# Fitting an antibody Fv to a carrier domain

Oily and polar groups sit side by side at this site on a carrier domain-containing protein from Chromobacterium. Leucines, methionines and tyrosines lie among serines, acidic residues and arginines, spread over helices and loops. A binder must cover the nonpolar surface without stranding polar groups that would otherwise hydrogen-bond to water.

Target sequence: MTNEKTISTTPPQAGGAPQAKAANPRQWLHGRLRQLLAEDGELNPTENLMYYGLDSLRLMTLAAELNARGIPVRTEELSRSPTLADWEALLDARQADA

Starting antibody Fv: VH: QVQLQQPGTDLVKPGASVKLSCKASGYTYKKMIIHWVKQRPGQGLEWIGNIYLGTGNTNQNEKFKNKATLTVDKSSSTAYMHLSSLTSEDSAVYYCAIPGFPPEYWGQGTTLTVSS VL: DIVMTQSQKFMSTSVGDRVSVTCKASQNVNGFLAWYQQKPGQSPKALIYSASYRYSGVPDRFTGSGSGTDFTLTISDVQSEDLTEYFCEQALSYPHTFGGGTKLEIK

This is the structural model for those sequences.
């Protein structure tokens, strides 16, 4: 029995650790932000995300999710310059160091 | 860029209601959130709640749930706070603001006096 | 609710001095801490966001520091226009809450 209903909805866990490195962190971040902000269009990469409804709790959620994906960030680093462009640069630097 | 315009004063009698306004002008963002803050002399600042100008969705401090009602008129980019059953404890300056992260904007505040 | 405590309501200082205003949160605010200045009859003016970053146009004599629950606004080389009131605010969670304020006055 090798069909979807017995094995394929729970694929083998790659690496297993909660610290597993994100495969495409920029793409994940874009999608996650659009979800959190209920935004279907393109995000302006240099505009303040707080004007799009991002609040402290959503920002903490993103930090926790990034850490769980193996990208160490602190909430303070995200809140310093809450723009997509600056966050992408931060993610790139932290993923390269891992 | 954004200006938040509030009337300067309002004088009301105890037991009445009042509707305070905050008109956003200049560049407006599609999901702008307006916060309301109360300041009584000697009591400091109290956060009342906030409202999305575009949707009318609100978050409100439980302390004010039976006192303040937040609404918007989307066509005029104006946020409103309705205060009911006024007492002397409601005498304060009421600010609307976009606080927290840059850029920050504050209205000049409405001084509400509840006087018999 | 997160309680923000500014333990000194009044502080005496002199022009040219260095003074530190403190703010303590009842729980970790994860860096969502702001400092405001308020002159009599005026709206609050933001000085510091995210505990340590100055708003544009704020003089560099204003420095925010601290983390977790303990925060400090330091004013170096105090000027006469700095002799007014300062509030901290946490913006981590609703309801947002403010410290009770600290008034700086001439010694």
């Amino acid at each position: 029995m090798t069909n979807e209903k017995t094995i394929s909805t729970t694929p083998p866990q790659a690496g297993g650790a909660p610290q597993a490195k994100a495969a495409n962190p920029r793409q994940w971040l874009h999608g996650r932000l659009r979800q959190l902000l209920a935004e279907d269009g393109e995000l302006n990469p240099t505009e303040n995300l707080m004007y799009y409804g991002l609040d402290s709790l959503r920002l903490m959620t993103l930090a926790a999710e990034l850490n769980a994906r193996g990208i160490p960030v602190r909430t303070e680093e995200l809140s310093r310059s809450p723009t997509l462009a600056d966050w992408e640069a931060l993610l790139d630097a932290r993923q390269a160091d891992a | 860029q954004v200006q938040l315009q509030q009337p300067g004063t309002d004088l009301v009698k105890p037991g009445a209601s009042v509707k305070l306004s905050c008109k956003a002008s200049g560049y407006t963002y599609k999901k702008m959130i307006i916060h309301w803050v109360k300041q009584r002399p000697g009591q400091g600042l109290e956060w009342i709640g906030n409202i999305y100008l575009g949707t009318g969705n609100t978050n409100q401090n439980e302390k004010f749930k039976n006192k303040a009602t937040l609404t918007v008129d989307k066509s005029s980019s104006t946020a409103y706070m309705h205060l009911s059953s006024l007492t002397s404890e409601d005498s304060a300056v009421y600010y609307c603001a976009i606080p927290g992260f840059p850029p920050e904007y504050w209205g000049q505040g409405t001084t509400l006096t509840v006087s018999s | 609710d997160i309680v923000m405590t500014q333990s000194q309501k009044f502080m005496s200082t002199s022009v040219g001095d260095r003074v530190s205003v403190t703010c303590k949160a009842s729980q970790n605010v994860n860096g969502f801490l702001a400092w405001y200045q308020q002159k009599p009859g005026q709206s609050p003016k933001a000085l510091i966001y995210s505990a340590s970053y100055r708003y544009s146009g704020v003089p560099d004599r204003f420095t925010g520091s601290g983390s977790g629950t303990d925060f400090t606004l330091t004013i170096s080389d105090v000027q006469s226009e700095d002799l007014t009131e300062y509030f901290c605010e946490q913006a981590l969670s609703y309801p947002h809450t403010f410290g009770g304020g600290t008034k700086l006055e001439i010694k």

All structures and binding effects described here were inferred by computation, and none was measured. Residues are numbered sequentially along each chain, without an antibody numbering scheme. Each variant was built from, and compared with, the current lead, which at first was the starting Fv.

## Variant 1

Heavy-chain M32T + light-chain F32Y + light-chain Y49H was predicted to be damaging. Heavy-chain Met32 had grazed target Tyr51, light-chain Phe32 had rested against target Ser56, Met60 and Thr75, and light-chain Tyr49 had leaned on target Arg80 while hydrogen-bonding to its backbone. The variant could not be placed reliably on the target, and no single mutation could be blamed.

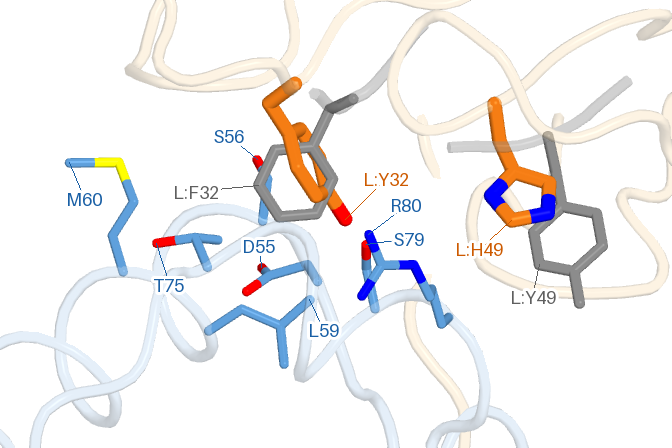
Light-chain F32Y and Y49H near target Ser56, Met60, Thr75 and Arg80, with old side chains gray, new ones orange and target residues blue. Here and below, any dashes link polar atoms that lie close in one sampled model; the text counts only contacts that most of the models share.

## Variant 2

With heavy-chain Y52R + light-chain A91Q, computed binding went up. In CDR-H2, Tyr52 had touched target Gly53 and hydrogen-bonded to its backbone, whereas Arg52 bonded to the backbone of target Tyr52. Arginine's long, flexible side chain is well suited to reaching backbone carbonyls.

Light-chain Gln91 kept the main-chain hydrogen bond that alanine had made to target Ser56, and heavy-chain Phe101 gained contact with target Pro82. Both mutations entered the lead, their separate contributions unknown.

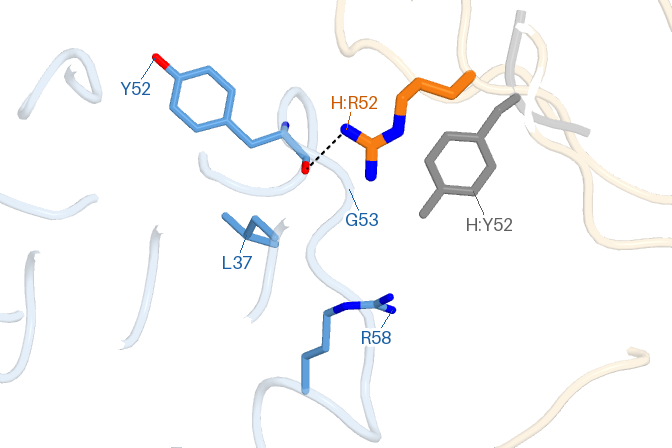
Heavy-chain Y52R with target Leu37, Tyr52, Gly53 and Arg58.

## Variant 3

Light-chain F32Y alone scored far below the current lead. The CDR-L1 phenylalanine had lain against target Ser56 and Met60, and with tyrosine no dependable pose emerged. These residues differ only by a hydroxyl, so the site may lack either room or a hydrogen-bond partner for it.

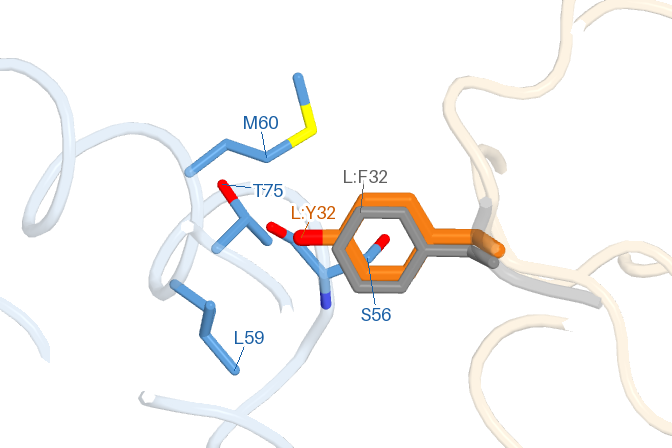
Light-chain F32Y laid onto the earlier design's pose, beside target Ser56, Leu59, Met60 and Thr75.

## Variant 4

The modelled interaction got weaker with heavy-chain P99E + light-chain F32Y + light-chain S50R. Heavy-chain Pro99 had brushed target Met50, and light-chain Ser50 had hydrogen-bonded to target Ser79. The pose was again uncertain. Because F32Y had that effect by itself, the result said little about the two added charges.

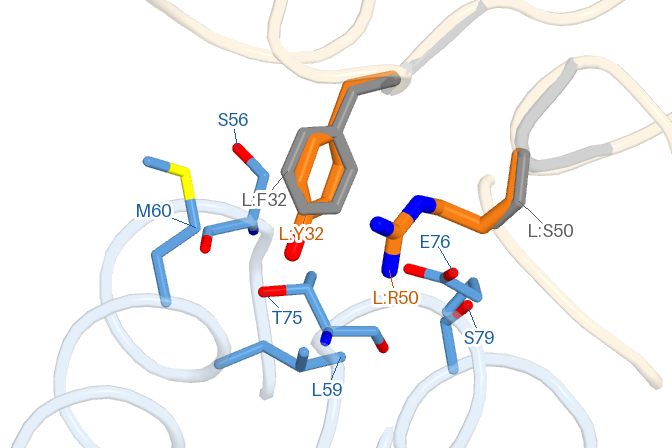
Light-chain F32Y and S50R laid onto the earlier design's pose, near target Ser56, Met60, Glu76 and Ser79.

## Variant 5

Light-chain L92S was predicted to be advantageous. In CDR-L3, Leu92 had contacted target Met60 and made a main-chain hydrogen bond to target Ser56. Serine kept only the Met60 contact, and the pose shifted.

Heavy-chain Ile33 now reached target Asp55, and heavy-chain Phe101 reached target Leu54. Against these gains, heavy-chain Tyr27 lost its hydrogen bond to target Glu47, and heavy-chain Arg52 approached the like charge of target Arg58. The smaller side chain may have let the whole Fv settle more favorably. L92S was carried forward.

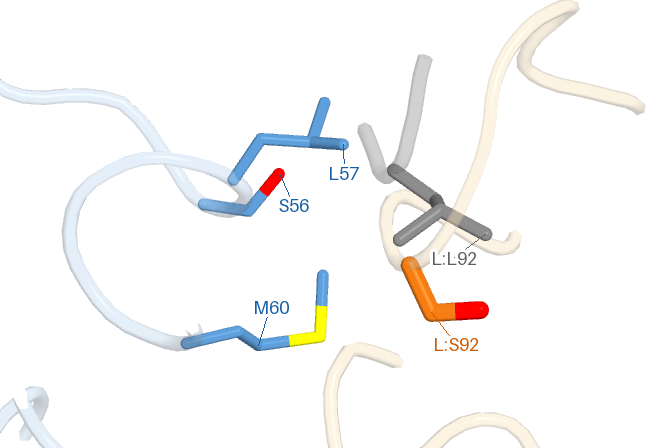
Light-chain L92S with target Ser56, Leu57 and Met60.

## Variant 6

Computed binding went down sharply with heavy-chain F101L + light-chain Y94Q. In CDR-H3, Phe101 had nestled among target Met50, Leu54, Asp55, Leu59, Ser79 and Pro82, but leucine reached only Met50. Light-chain Tyr94 had hydrogen-bonded to target Asp55 and covered target Leu57, while glutamine made no lasting contact.

Heavy-chain Ile33 and Arg52 also lost contacts. Removing either aromatic ring could have contributed to the decline.

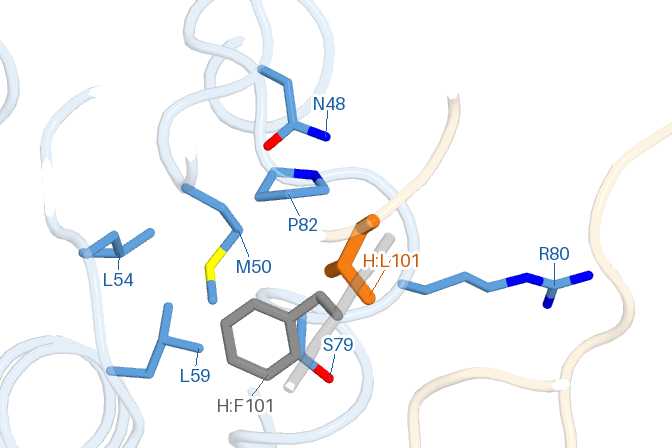
Heavy-chain F101L with target Met50, Leu54, Leu59, Ser79 and Pro82.

## Variant 7

Heavy-chain Y29L + G100P + F101T was predicted to be severely damaging. Leu29 gave up the contact that tyrosine had made with target Tyr51, and neither glycine nor proline at position 100 engaged the target steadily. Thr101, like leucine before it, retained only target Met50.

The pose shifted, and heavy-chain Lys31 lost its hydrogen bond to the backbone of target Ala38. Threonine was probably too short to replace the ring, although the other mutations may have shared the blame.

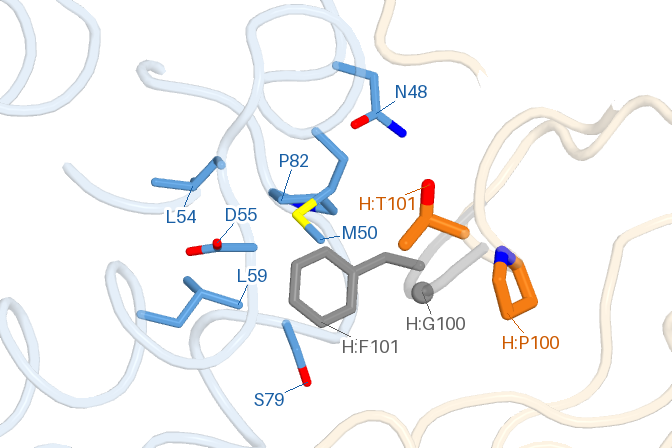
Heavy-chain F101T and G100P near target Met50, Leu54, Asp55, Leu59 and Pro82.

## Variant 8

Heavy-chain P99L made the modelled interaction stronger and joined the lead. Both proline and leucine merely skimmed target Met50, and heavy-chain Phe101 lost its contact with target Pro82, so the contacts did not explain the gain. Replacing proline may have relaxed the CDR-H3 backbone.

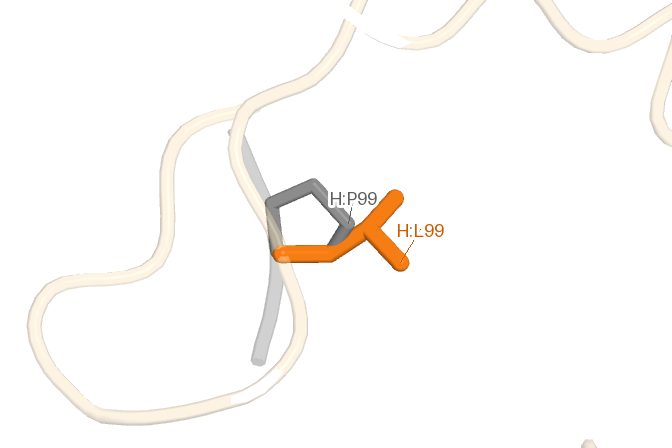
Heavy-chain P99L, with no target residue close enough to be drawn.

## Variant 9

For heavy-chain F101Y, computed binding went down steeply. Phenylalanine had contacted target Met50, Leu54, Asp55, Ser56, Leu59 and Ser79, of which tyrosine kept only Met50. Light-chain Tyr53 also lost its hydrogen bond to the backbone of target Glu76.

This mutation isolated position 101. Together with the leucine and threonine variants, it suggested a close-fitting pocket that smaller side chains could not fill and that had no place for an extra hydroxyl.

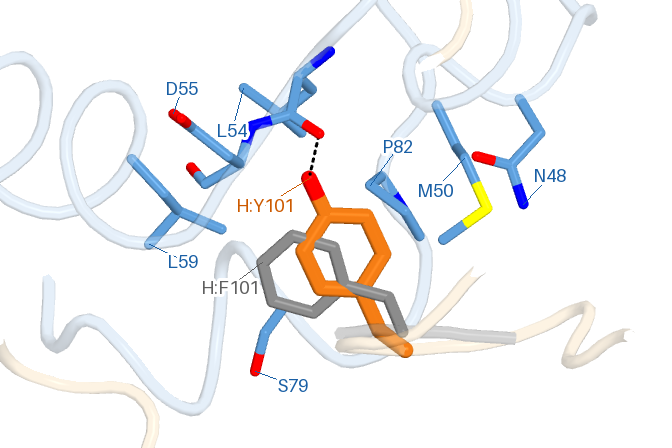
Heavy-chain F101Y with target Met50, Leu54, Asp55, Leu59 and Ser79.

## Variant 10

Heavy-chain P103F + light-chain Q91A + light-chain S92L scored well below the current lead, a large drop. Heavy-chain Pro103 had rested on target Tyr51, whereas phenylalanine made a main-chain hydrogen bond to it. Light-chain Ala91 preserved the bond to target Ser56, and light-chain Leu92 pressed on target Leu57, which serine had only grazed.

In the shifted pose, heavy-chain Ile33 exchanged target Asp55 for target Tyr51 and Tyr52. The new contacts evidently did not compensate, but the cost could not be assigned to one mutation.

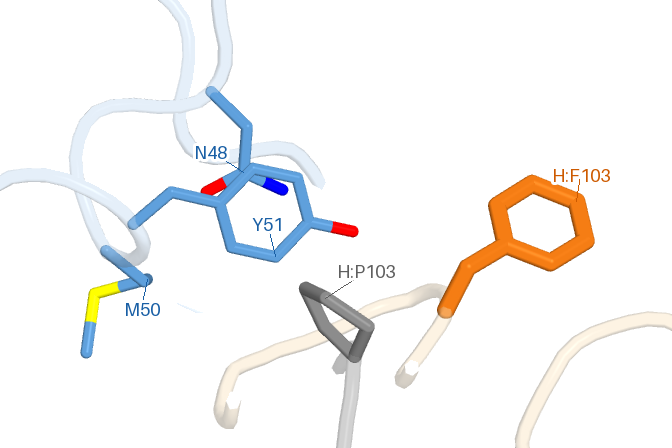
Heavy-chain P103F with target Asn48, Met50 and Tyr51.

## Variant 11

Light-chain Y49R, a framework mutation, was predicted to be damaging. Arginine kept tyrosine's contact with target Arg80 and its hydrogen bond to that residue's backbone, and added a bond to the backbone of target Ser79. However, light-chain Tyr53 lost its hold on target Glu76, and heavy-chain Tyr27 left target Tyr51. Those losses, or placing a positive charge beside target Arg80, may have outweighed the extra bond.

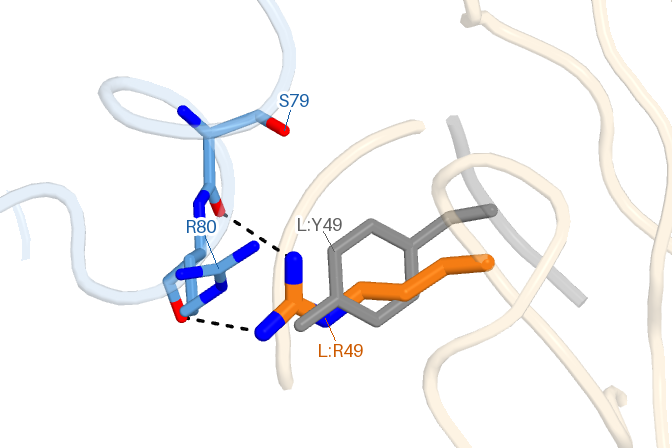
Light-chain Y49R with target Ser79 and Arg80.

## Variant 12

The modelled interaction became much weaker with light-chain F32T + S92W. Phe32 had covered target Ser56, Leu59, Met60 and Thr75, while Ser92 had sat lightly against target Ser56, Leu57 and Met60. No trustworthy pose was found. Lost nonpolar cover at position 32 and crowding at position 92 were both plausible causes.

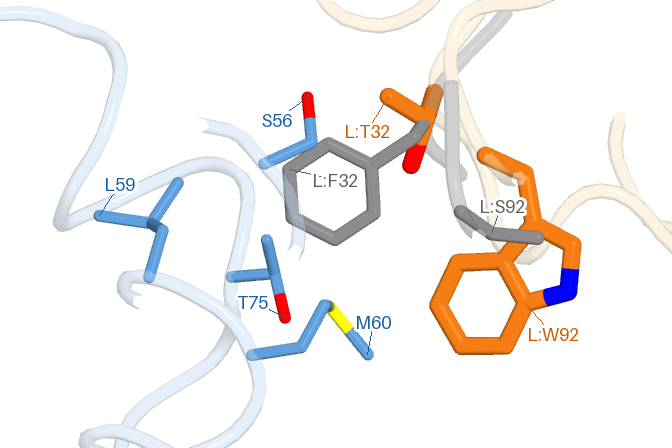
Light-chain F32T and S92W near target Ser56, Leu59, Met60 and Thr75.

## Variant 13

Heavy-chain Y27T + light-chain S50Y + light-chain Y53F scored above the current lead. In CDR-L2, Ser50 had offered only a hydrogen bond to target Ser79. Tyr50 instead lay across target Thr75, Glu76 and Ser79, hydrogen-bonding to Thr75 and to the backbone of Glu76. Light-chain Phe53 lost tyrosine's bond to that backbone, but stayed against target Glu76 and Arg80 and added Ser79.

Heavy-chain Thr27 gave up tyrosine's contacts with target Glu47 and Tyr51. Broader aromatic coverage of the polar helix was a plausible source of the gain, though no mutation was tested alone. All three were kept.

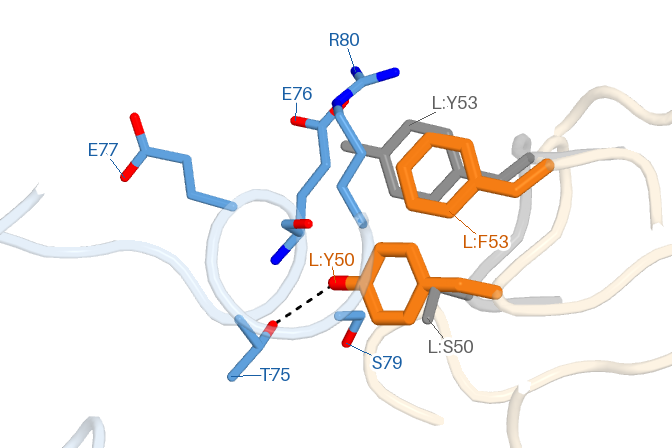
Light-chain Y53F and S50Y with target Thr75, Glu76, Ser79 and Arg80.

## Variant 14

With heavy-chain G100A + light-chain S92L, computed binding went down. The faint contact of heavy-chain position 100 moved from target Met50 to Tyr51, and light-chain Leu92 settled against target Leu57, which serine had hardly reached. The heavy chain gained contacts elsewhere but lost those of Tyr29 with target Tyr51, Lys31 with target Ala38 and Ile33 with target Asp55. Either enlargement could have caused this rearrangement.

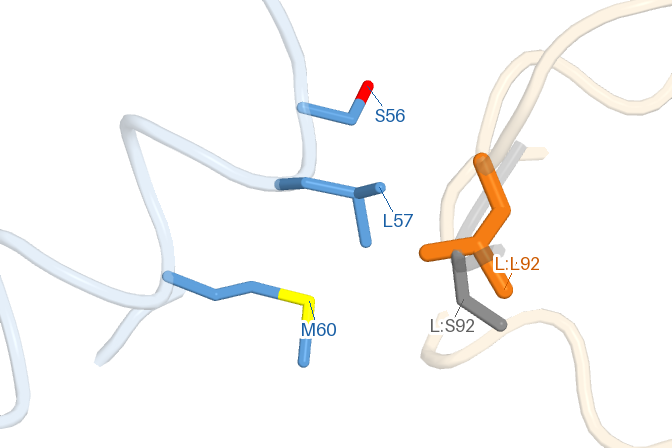
Light-chain S92L with target Ser56, Leu57 and Met60.

## Variant 15

Light-chain S92L by itself scored below the current lead. Leucine made a main-chain hydrogen bond to target Ser56 and firmer contact with target Met60 than serine had. Meanwhile, heavy-chain Phe101 exchanged target Ser56 for Leu54, light-chain Phe32 lost target Thr75, and light-chain Tyr94 lost target Leu57. As in variant 5, serine was favored despite fewer contacts of its own, perhaps because it let the surrounding aromatic residues seat better.

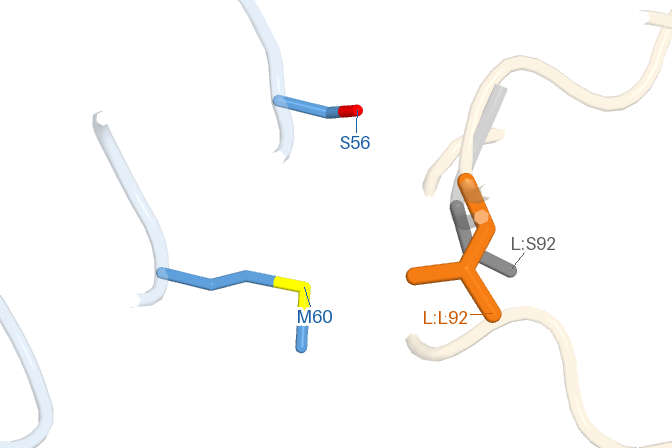
Light-chain S92L with target Ser56 and Met60.

## Variant 16

Heavy-chain G100A + light-chain S92L + light-chain S93R was predicted to be damaging. Light-chain Arg93 reached target Leu57, where serine had made no steady contact, and light-chain Leu92 also met Leu57. Heavy-chain Ala100, like glycine, only skimmed target Met50. The heavy-chain losses of variant 14 recurred, so the arginine did not rescue that combination.

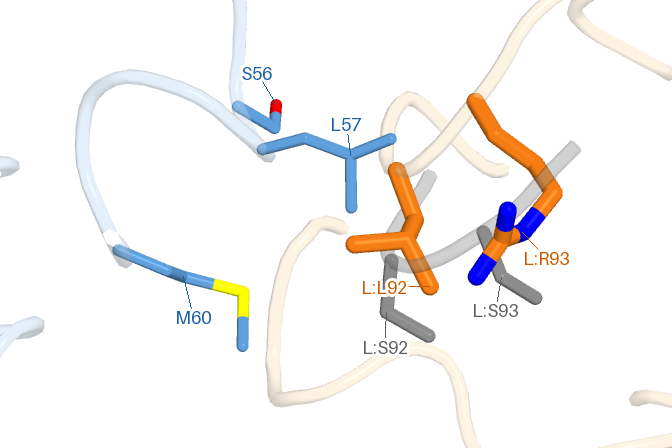
Light-chain S92L and S93R with target Ser56, Leu57 and Met60.

## The final design

Variant 13 was the best overall, with a confidently modelled interface and predicted binding far above that of the starting Fv. It carried heavy-chain Y27T + Y52R + P99L and light-chain S50Y + Y53F + A91Q + L92S.

Final sequence: VH: QVQLQQPGTDLVKPGASVKLSCKASGTTYKKMIIHWVKQRPGQGLEWIGNIRLGTGNTNQNEKFKNKATLTVDKSSSTAYMHLSSLTSEDSAVYYCAILGFPPEYWGQGTTLTVSS VL: DIVMTQSQKFMSTSVGDRVSVTCKASQNVNGFLAWYQQKPGQSPKALIYYASFRYSGVPDRFTGSGSGTDFTLTISDVQSEDLTEYFCEQQSSYPHTFGGGTKLEIK

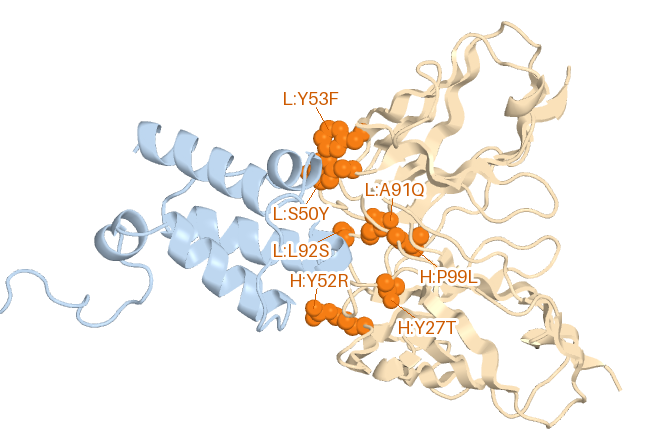
The final complex, with the target pale blue, the binder pale orange and side chains that differ from the start as orange spheres.

## What this target wants

The predictions favored phenylalanine at two anchors: heavy-chain 101, among target Met50, Asp55, Ser56, Leu59 and Ser79, and light-chain 32, against target Ser56, Met60 and Thr75. They preferred a small serine to leucine at light-chain 92, leucine to proline at heavy-chain 99, and tyrosine to arginine at light-chain 49, beside target Arg80.

Other preferences rested on combined mutations. The better-scoring designs had light-chain Tyr50 and Phe53 covering the target helix from Thr75 to Arg80, heavy-chain Arg52 reaching the target backbone, and light-chain Gln91 bonded through its main chain to target Ser56. They also retained light-chain Tyr94 at target Asp55 and Leu57, and heavy-chain Tyr29 and Pro103 at target Tyr51.

The predictions argued against adding a hydroxyl to either anchor, and every variant that shrank one also fared poorly. They likewise disfavored bulk at light-chain 92, where better local contacts came with weaker computed binding overall.